The target is the glycohydrolase toxin TNT-related protein from Buchananella hordeovulneris, or possibly one domain of it.

Target sequence: MEEVSVNWAPNRGLIPGTEQLFTRLADFTAAFGDIVDRVGHPGGRFFEVQVNGRPLTIGQRAIDPRRAVEPLYRYRIVDLPPGWAIRVGTIAPALGGRGGGTQIQILDQLGGAKTALALVDKGVLVSWPTSR

Starting minibinder sequence: QMPLTEEDPYELDRVEFELKKLAGQDASSPVEFEYEALYRSPDGSTKLFLATLTTADGKIYKFKIKITGNSAKITRLPNQ

Structure prediction before any mutation:
């Protein structure tokens, strides 16, 4: 059989009622800092906030533990264009992880979630070297 | 040509690791994904997507993704 199965938590993986929108970068940065990261390719649209300069564990991200082999990509948020927003939520327990991390998306003026690659190209994110 | 819902990008993001694996791509390889919604059941319980993965060197892989509830079954399609 050539089928592969994948599963995930409902509600985009977020604890209901924890979502907020930030339309000003300064307000977001005051609450969460300016460092976000992502396990996986820069074609993704979901990031997690680093706490005290440290990435979340796989369990705090509540993602498939097999993804621990994927590279971690780190970004600094340096701009939020007028009309854009950062959507924030608290990660629910899932896939054997306790959750509790902070997930974000960055949305353009039409509400469209942008990829890490698109955000770097736009100057919203600055990528960091992953290793040397 | 069905538009994607707010939930679709999250669910599709969760399958991308498996799509890369089925395409024989290393976890760090850059790829692009495109999705087309093919079907949604009347009660919303079943969704079907075509996914197109394009590698950095332009190679194309296609998949059928069937979503039921909060899980997906992925089938690689032959290129045509």
């Amino acid at each position: 059989m050539e089928e592969v199965s994948v599963n995930w938590a409902p509600n985009r993986g977020l604890i209901p009622g924890t979502e907020q929108l930030f339309t000003r970068l300064a307000d977001f940065t005051a609450a969460f800092g300016d460092i976000v990261d992502r396990v996986g390719h820069p074609g993704g649209r979901f990031f997690e906030v680093q706490v005290n300069g440290r990435p979340l564990t796989i369990g705090q991200r509540a993602i498939d533990p097999r993804r621990a082999v994927e590279p971690l990509y780190r970004y600094r948020i340096v701009d939020l264009p007028p009309g854009w927003a950062i959507r924030v939520g608290t990660i629910a327990p899932a896939l054997g992880g306790r959750g509790g991390g902070t997930q974000i998306q960055i949305l353009d003026q039409l509400g469209g979630a942008k990829t890490a690659l698109a955000l770097v190209d736009k100057g919203v994110l600055v990528s960091w070297p992953t290793s040397r | 040509q069905m538009p994607l819902t707010e939930e679709d990008p999250y669910e599709l993001d969760r399958v991308e690791f498996e799509l890369k694996k089925l395409a024989g791509q290393d976890a760090s390889s850059p790829v692009e994904f495109e999705y087309e919604a093919l079907y949604r059941s009347p009660d919303g319980s079943t969704k079907l997507f075509l996914a197109t993965l394009t590698t950095a060197d332009g190679k194309i892989y296609k998949f059928k993704i069937k979503i039921t509830g909060n899980s997906a079954k992925i089938t690689r399609l032959p290129n045509q």

All structures and effects on binding described here are computed predictions, not measurements.

## Mutant 1: L22F

How is predicted binding affected by L22F? Negatively. L22, in the binder's first helix, rests against the target's V4. With phenylalanine there, the complex can no longer be modelled with confidence, perhaps because the rigid ring fits this spot less well than leucine. The starting design stays.

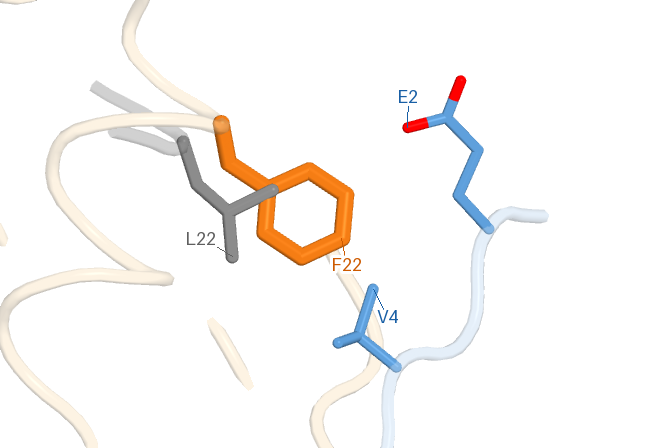
L22F beside target E2 and V4, with the old side chain gray, the new one orange and target residues blue. Throughout, dashed lines are the polar contacts of just the one model drawn; a bond that most other predictions lack is treated as absent in the text.

## Mutant 2: K73F

What would you expect if the binder carried K73F? Weaker binding, most likely. K73, on the binder's fourth strand, only grazes target E3, V4 and S5, yet the mutant has no reliable placement on the target. Lysine may suit the acidic E3 better than an uncharged ring does, though such light contacts explain little.

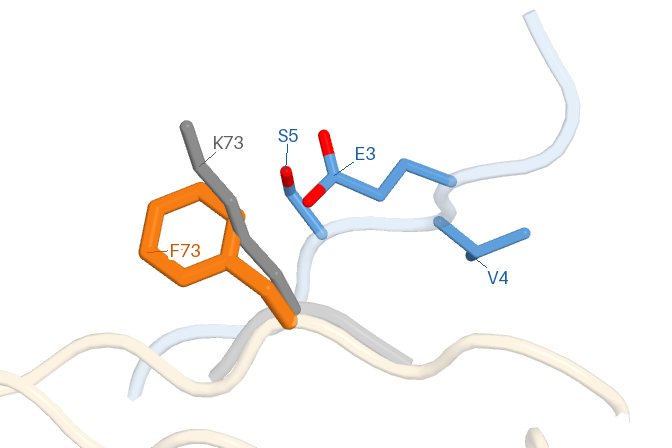
K73F near target E3, V4 and S5, with the mutant laid onto the earlier design's pose.

## Mutant 3: I67Y

Does I67Y undermine what the best design so far does against the target? Yes, it is predicted to. I67, on the binder's third strand, is one of several side chains gathered around target W8. Tyrosine leaves the binding arrangement uncertain, possibly because its larger, polar-tipped ring crowds that cluster.

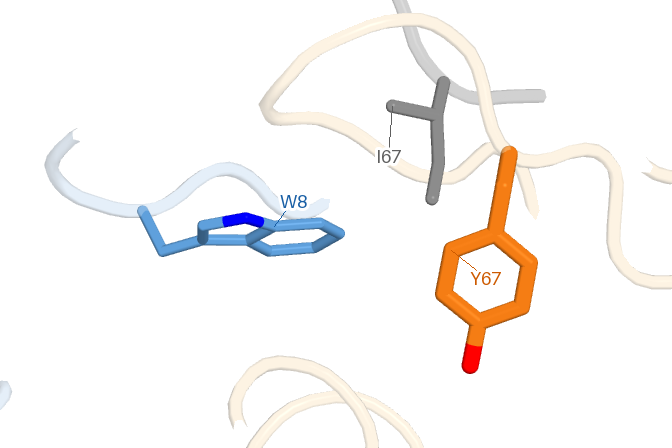
I67Y next to target W8.

## Mutant 4: V15D

How does V15D fare against the target, compared with the best design so far? It is predicted to fare worse. V15, in the binder's first helix, lies against target V6 and W8, and no dependable complex emerges once it becomes aspartate. Placing a charge against these hydrophobic side chains is probably costly.

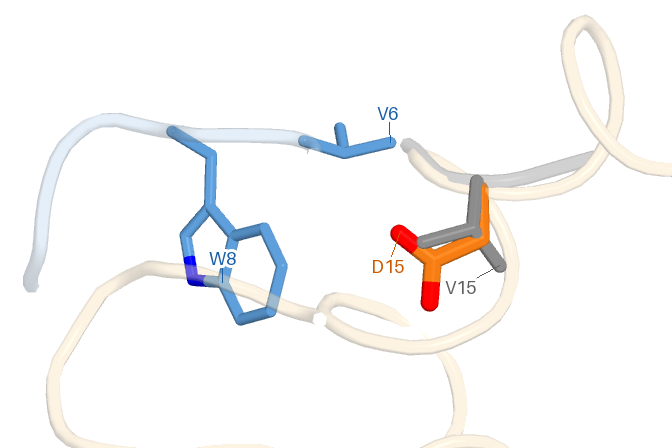
V15D beside target V6 and W8.

## Mutant 5: P30G

What should P30G do to the strength of binding, if anything? Probably nothing, by the prediction. Neither proline nor glycine at this binder loop position keeps a steady contact with the target. The binder's nearby S28 leaves target P71 at no evident cost. P30 stays.

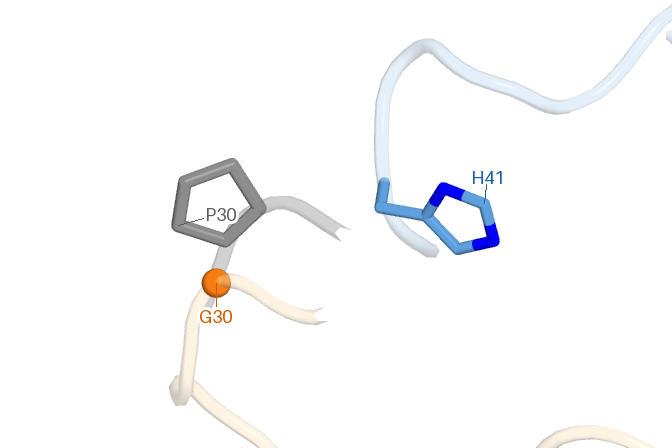
P30G with target H41 nearby.

## Mutant 6: I74V

Does I74V impair binding? No, it is predicted to improve it. Both residues hydrogen-bond from the backbone of the binder's fourth strand to the backbone of target V4. Elsewhere, binder E16 gains contact with target H41 and binder L22 with target E2, while binder V15 slips off target V6. Valine suits strands and is a little smaller, so it may let the binder settle differently. I74V is carried forward.

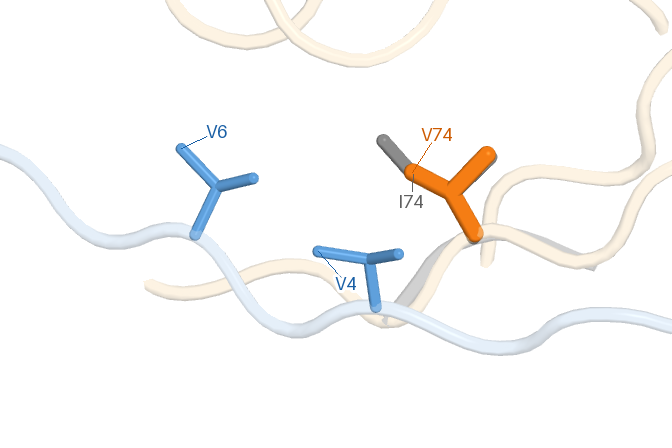
I74V alongside target V4 and V6.

## Mutant 7: V15M

What does V15M do to predicted binding? It weakens it. Binder V15 now only brushes target W8, whereas methionine reaches both V6 and W8. However, binder S71 loses its contact with target N7, and binder R76 its backbone hydrogen bond to target E2. The longer side chain may disturb the neighbouring strand pairing. Together with V15D, this suggests a position that prefers something both small and nonpolar.

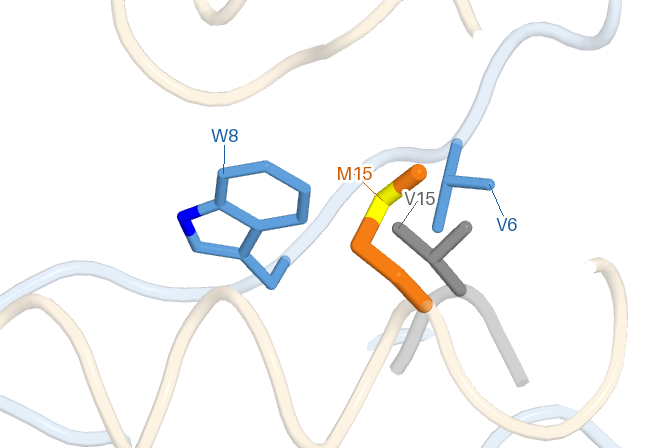
V15M beside target V6 and W8.

## Mutant 8: A72G

What would you expect from A72G? Roughly unchanged binding. A72, on the binder's fourth strand, hydrogen-bonds to the backbone of target V6 and touches target W8. Glycine keeps the backbone bond but has no methyl group to offer W8. Binder V15 moves against both target residues, which may compensate. A72 stays.

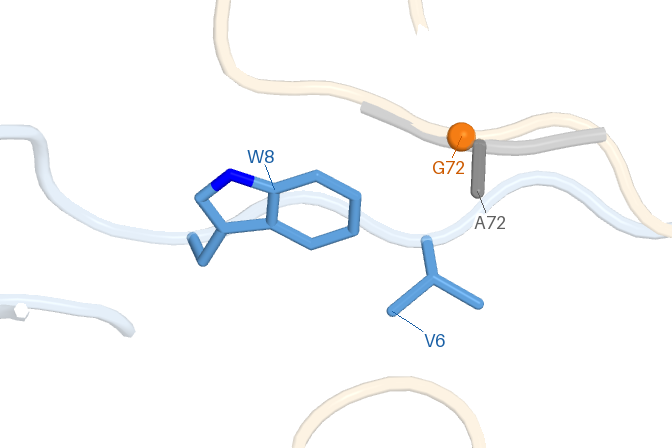
A72G next to target V6 and W8.

## Mutant 9: P9E

Does P9E undercut the best design so far? No, it builds on it, with a large predicted gain. P9, in the binder's first helix, simply leans on target R45. Glutamate forms a salt bridge with that arginine and also lies against target F46, as binder D13 now does too. Matching the charge plausibly helps, and removing proline may also favor the helix. The gain comes despite losses elsewhere, including the salt bridge from binder D13 to target R67. P9E joins I74V in the best design so far.

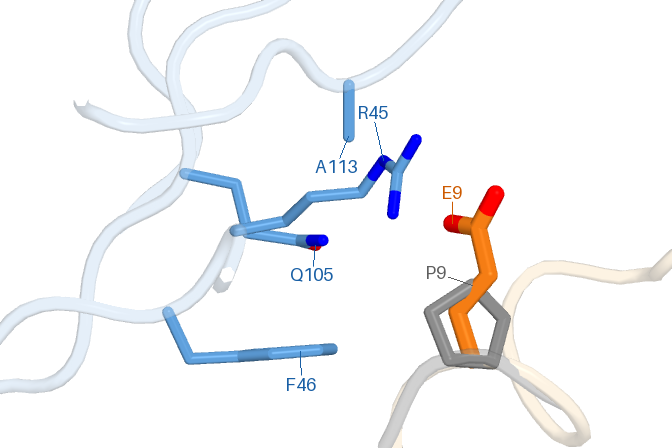
P9E near target R45, F46, Q105 and A113.

## Mutant 10: E16L

How does E16L compare with the best design so far? It fares far worse in the prediction. E16, in the binder's first helix, forms a salt bridge with target R38 and a hydrogen bond with target H41. Leucine still touches H41 but can make neither polar interaction. Binder R14 also ends up near R38, positive against positive. This patch appears to need an acidic partner.

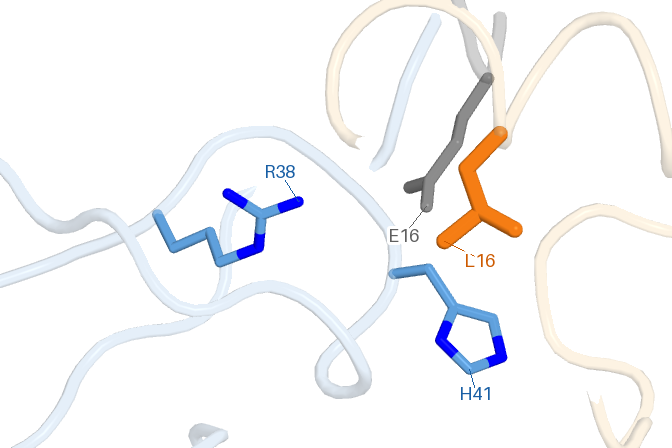
E16L facing target R38 and H41.

## Mutant 11: N70K

What is N70K expected to do to binding strength? Probably weaken it. N70, in the loop before the binder's fourth strand, hydrogen-bonds to the backbone of target W8 and nestles against W8 and P10. Lysine keeps the backbone bond and the P10 contact but gives up the packing against W8. The salt bridge from binder E9 to target R45 also disappears. Compact asparagine seems the closer fit.

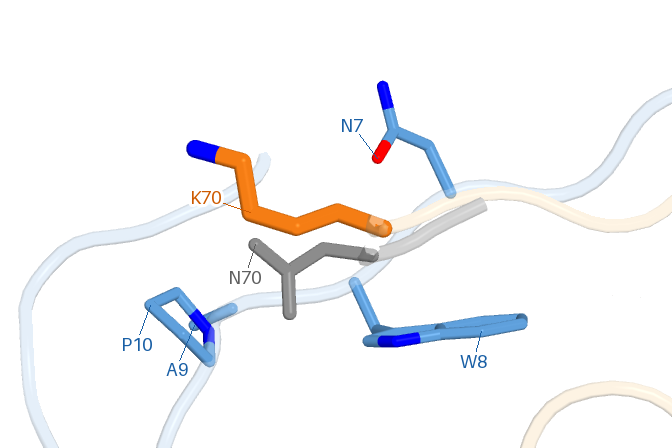
N70K beside target N7, W8, A9 and P10.

## Mutant 12: E7L

Does E7L impair binding? Yes, and severely, according to the prediction. E7, in the binder's first helix, lies along target R12 and forms a salt bridge with it. Leucine hardly reaches the arginine and cannot balance its charge, which probably accounts for much of the loss.

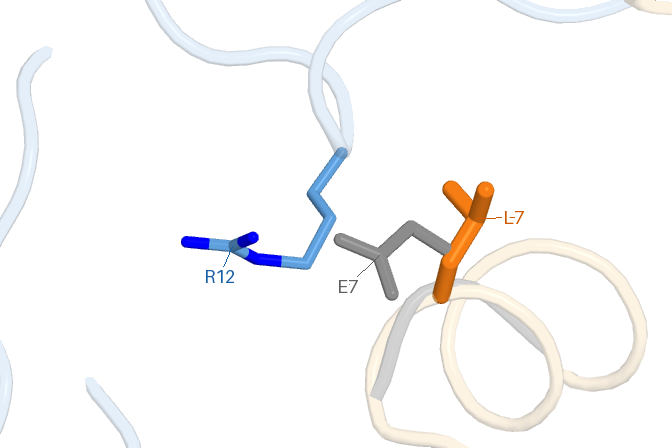
E7L facing target R12.

## Mutant 13: F17S

How is modelled binding affected by F17S? Negatively. F17, in the binder's first helix, spreads its ring across target R66, R67 and E70. Serine hydrogen-bonds to R67 and E70 instead, and binder A27 loses touch with E70. Charged side chains also have nonpolar stems, and covering these with a broad ring appears to be worth more than the new hydrogen bonds.

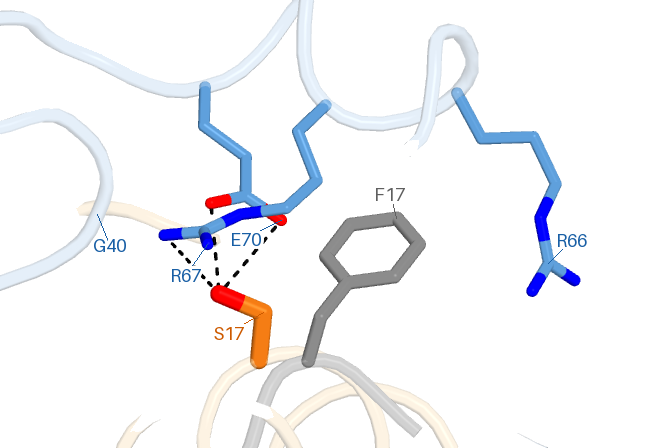
F17S near target G40, R66, R67 and E70.

## Mutant 14: R14Y

What would you expect if R14Y were applied? Much weaker binding, most likely. R14, in the binder's first helix, sits near the like-charged target R67 but also lies against target W8. With tyrosine, no trustworthy complex is predicted. Arginine's long, flexible side chain may fit beside the tryptophan in a way a stiff ring cannot, so a nearby like charge does not by itself make a residue dispensable.

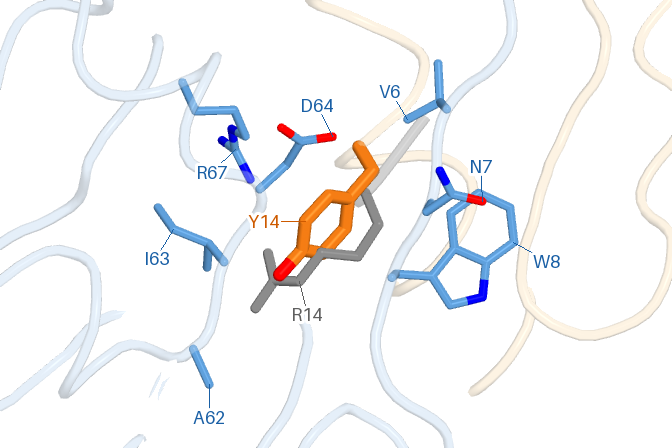
R14Y among target residues including W8, D64 and R67.

## Mutant 15: E18A

Does E18A undermine the best design so far? No, it is predicted to improve on it. E18, in the binder's first helix, touches target V4 and V6 and forms a salt bridge with target R66, but it also sits near the acidic target D64. Alanine keeps only the V4 contact, and binder F17 shifts from target E70 onto V6 and D64. Relieving the repulsion and making room for that ring may outweigh the lost salt bridge. E18A is carried forward with I74V and P9E.

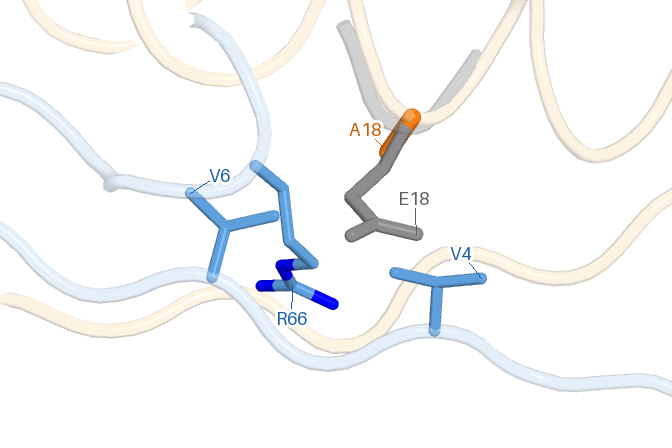
E18A beside target V4, V6 and R66.

## Mutant 16: F17I

How does F17I fare against the target? Worse than the best design so far, by the prediction. Isoleucine keeps binder F17's contacts with target D64, R66 and R67 but falls short of V6, and the binder's A27 pulls away from target V69 and E70. New polar contacts elsewhere do not make up the difference. As with serine, the smaller side chain seems unable to replace the ring's coverage.

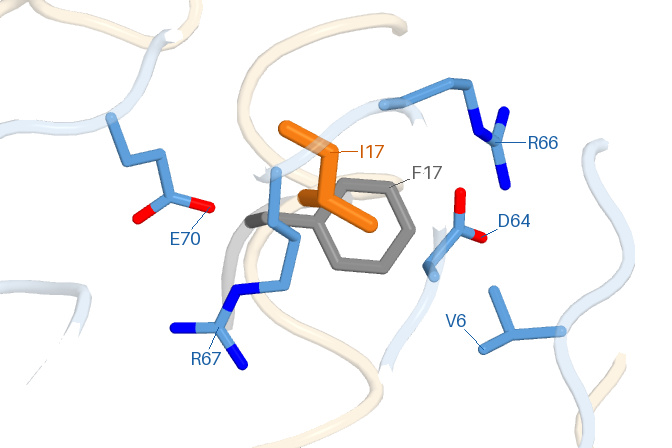
F17I among target V6, D64, R66, R67 and E70.

## Mutant 17: Y10L

What would you expect Y10L to do to binding strength? Probably weaken it greatly. Y10, in the binder's first helix, fits among target W8, R12, G13 and F46. Leucine retains only F46 from that group and touches R45 instead, while binder E7 loses its salt bridge to target R12. Despite new hydrogen bonds nearby, the long aromatic side chain appears central to holding this region together.

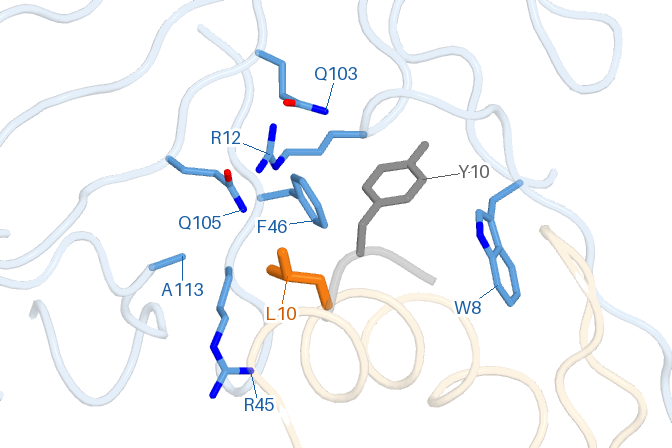
Y10L among target residues including W8, R12, R45 and F46.

## Mutant 18: S29A

Does S29A impair binding? No, predicted binding is left intact. Neither serine nor alanine at this binder loop position makes lasting contact with the target, so the hydroxyl group seems to matter little. S29 stays.

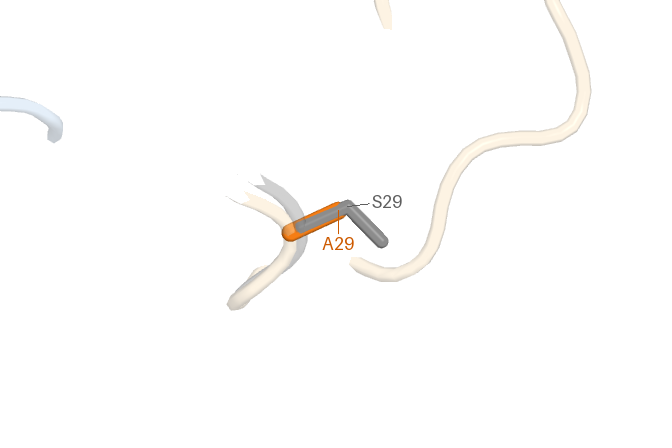
S29A, with no target residue close enough to be drawn.

## Mutant 19: E6D

How is predicted binding affected by E6D? It isn't, really. At this position in the binder's first helix, the shorter aspartate keeps glutamate's salt bridge to target R87. Binder E9 loses its bridge to target R45 without an evident penalty, which hints that this bridge is only part of what P9E brings. E6 stays.

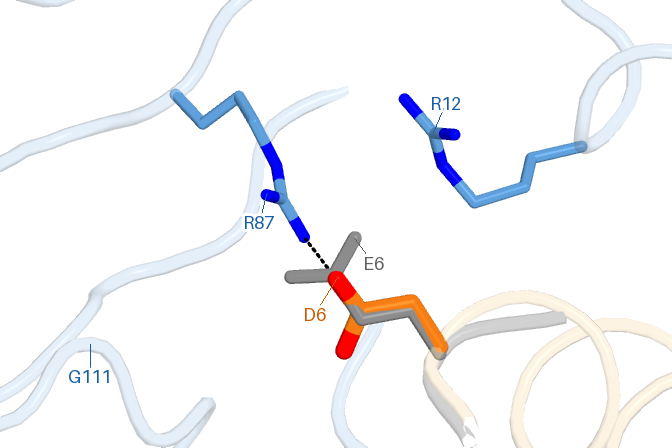
E6D near target R12, R87 and G111.

## What this target wants

The best design overall carries P9E, E18A and I74V. It has a confidently modelled interface and is predicted to bind far better than the starting design.

Final sequence: QMPLTEEDEYELDRVEFALKKLAGQDASSPVEFEYEALYRSPDGSTKLFLATLTTADGKIYKFKIKITGNSAKVTRLPNQ

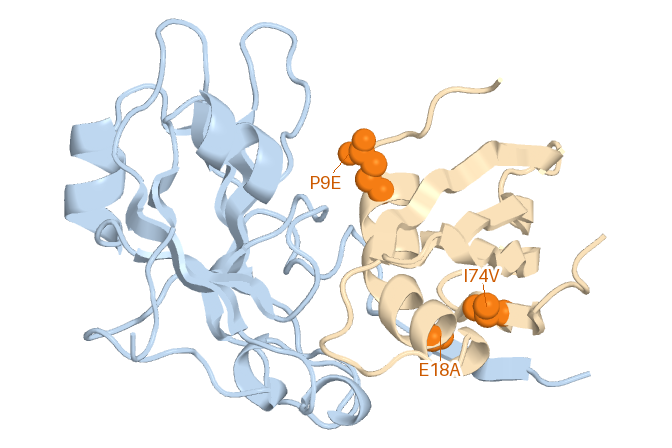
The final complex, with the target pale blue, the binder pale orange and the side chains that differ from the start as orange spheres.

The predictions favor a binder whose first helix presents acidic side chains to the target's arginines. Glutamate is favored at binder positions 7, 9 and 16, which face target R12, R45 and R38, although the last of these contacts does not persist in the final model. Either acid serves at position 6, opposite target R87. Position 18 is the exception: near target V4, V6 and D64, alanine is preferred to glutamate.

They also favor a close fit around target W8, supplied by binder Y10, R14, I67 and N70, with a small nonpolar residue at 15. The aromatic rings at binder positions 10 and 17 are worth keeping, the latter covering target V6, D64, R66 and R67. Binder N70, A72 and V74 pair through their backbones with target W8, V6 and V4, and valine is preferred to isoleucine at 74. Loop positions 29 and 30 tolerate the changes tried.

The predictions argue against swapping the acids at binder positions 7 and 16 for leucine, shrinking the rings at 10 and 17, or putting charge or extra length at 15. They also disfavor lysine at 70 and new aromatic rings at 14, 22, 67 and 73.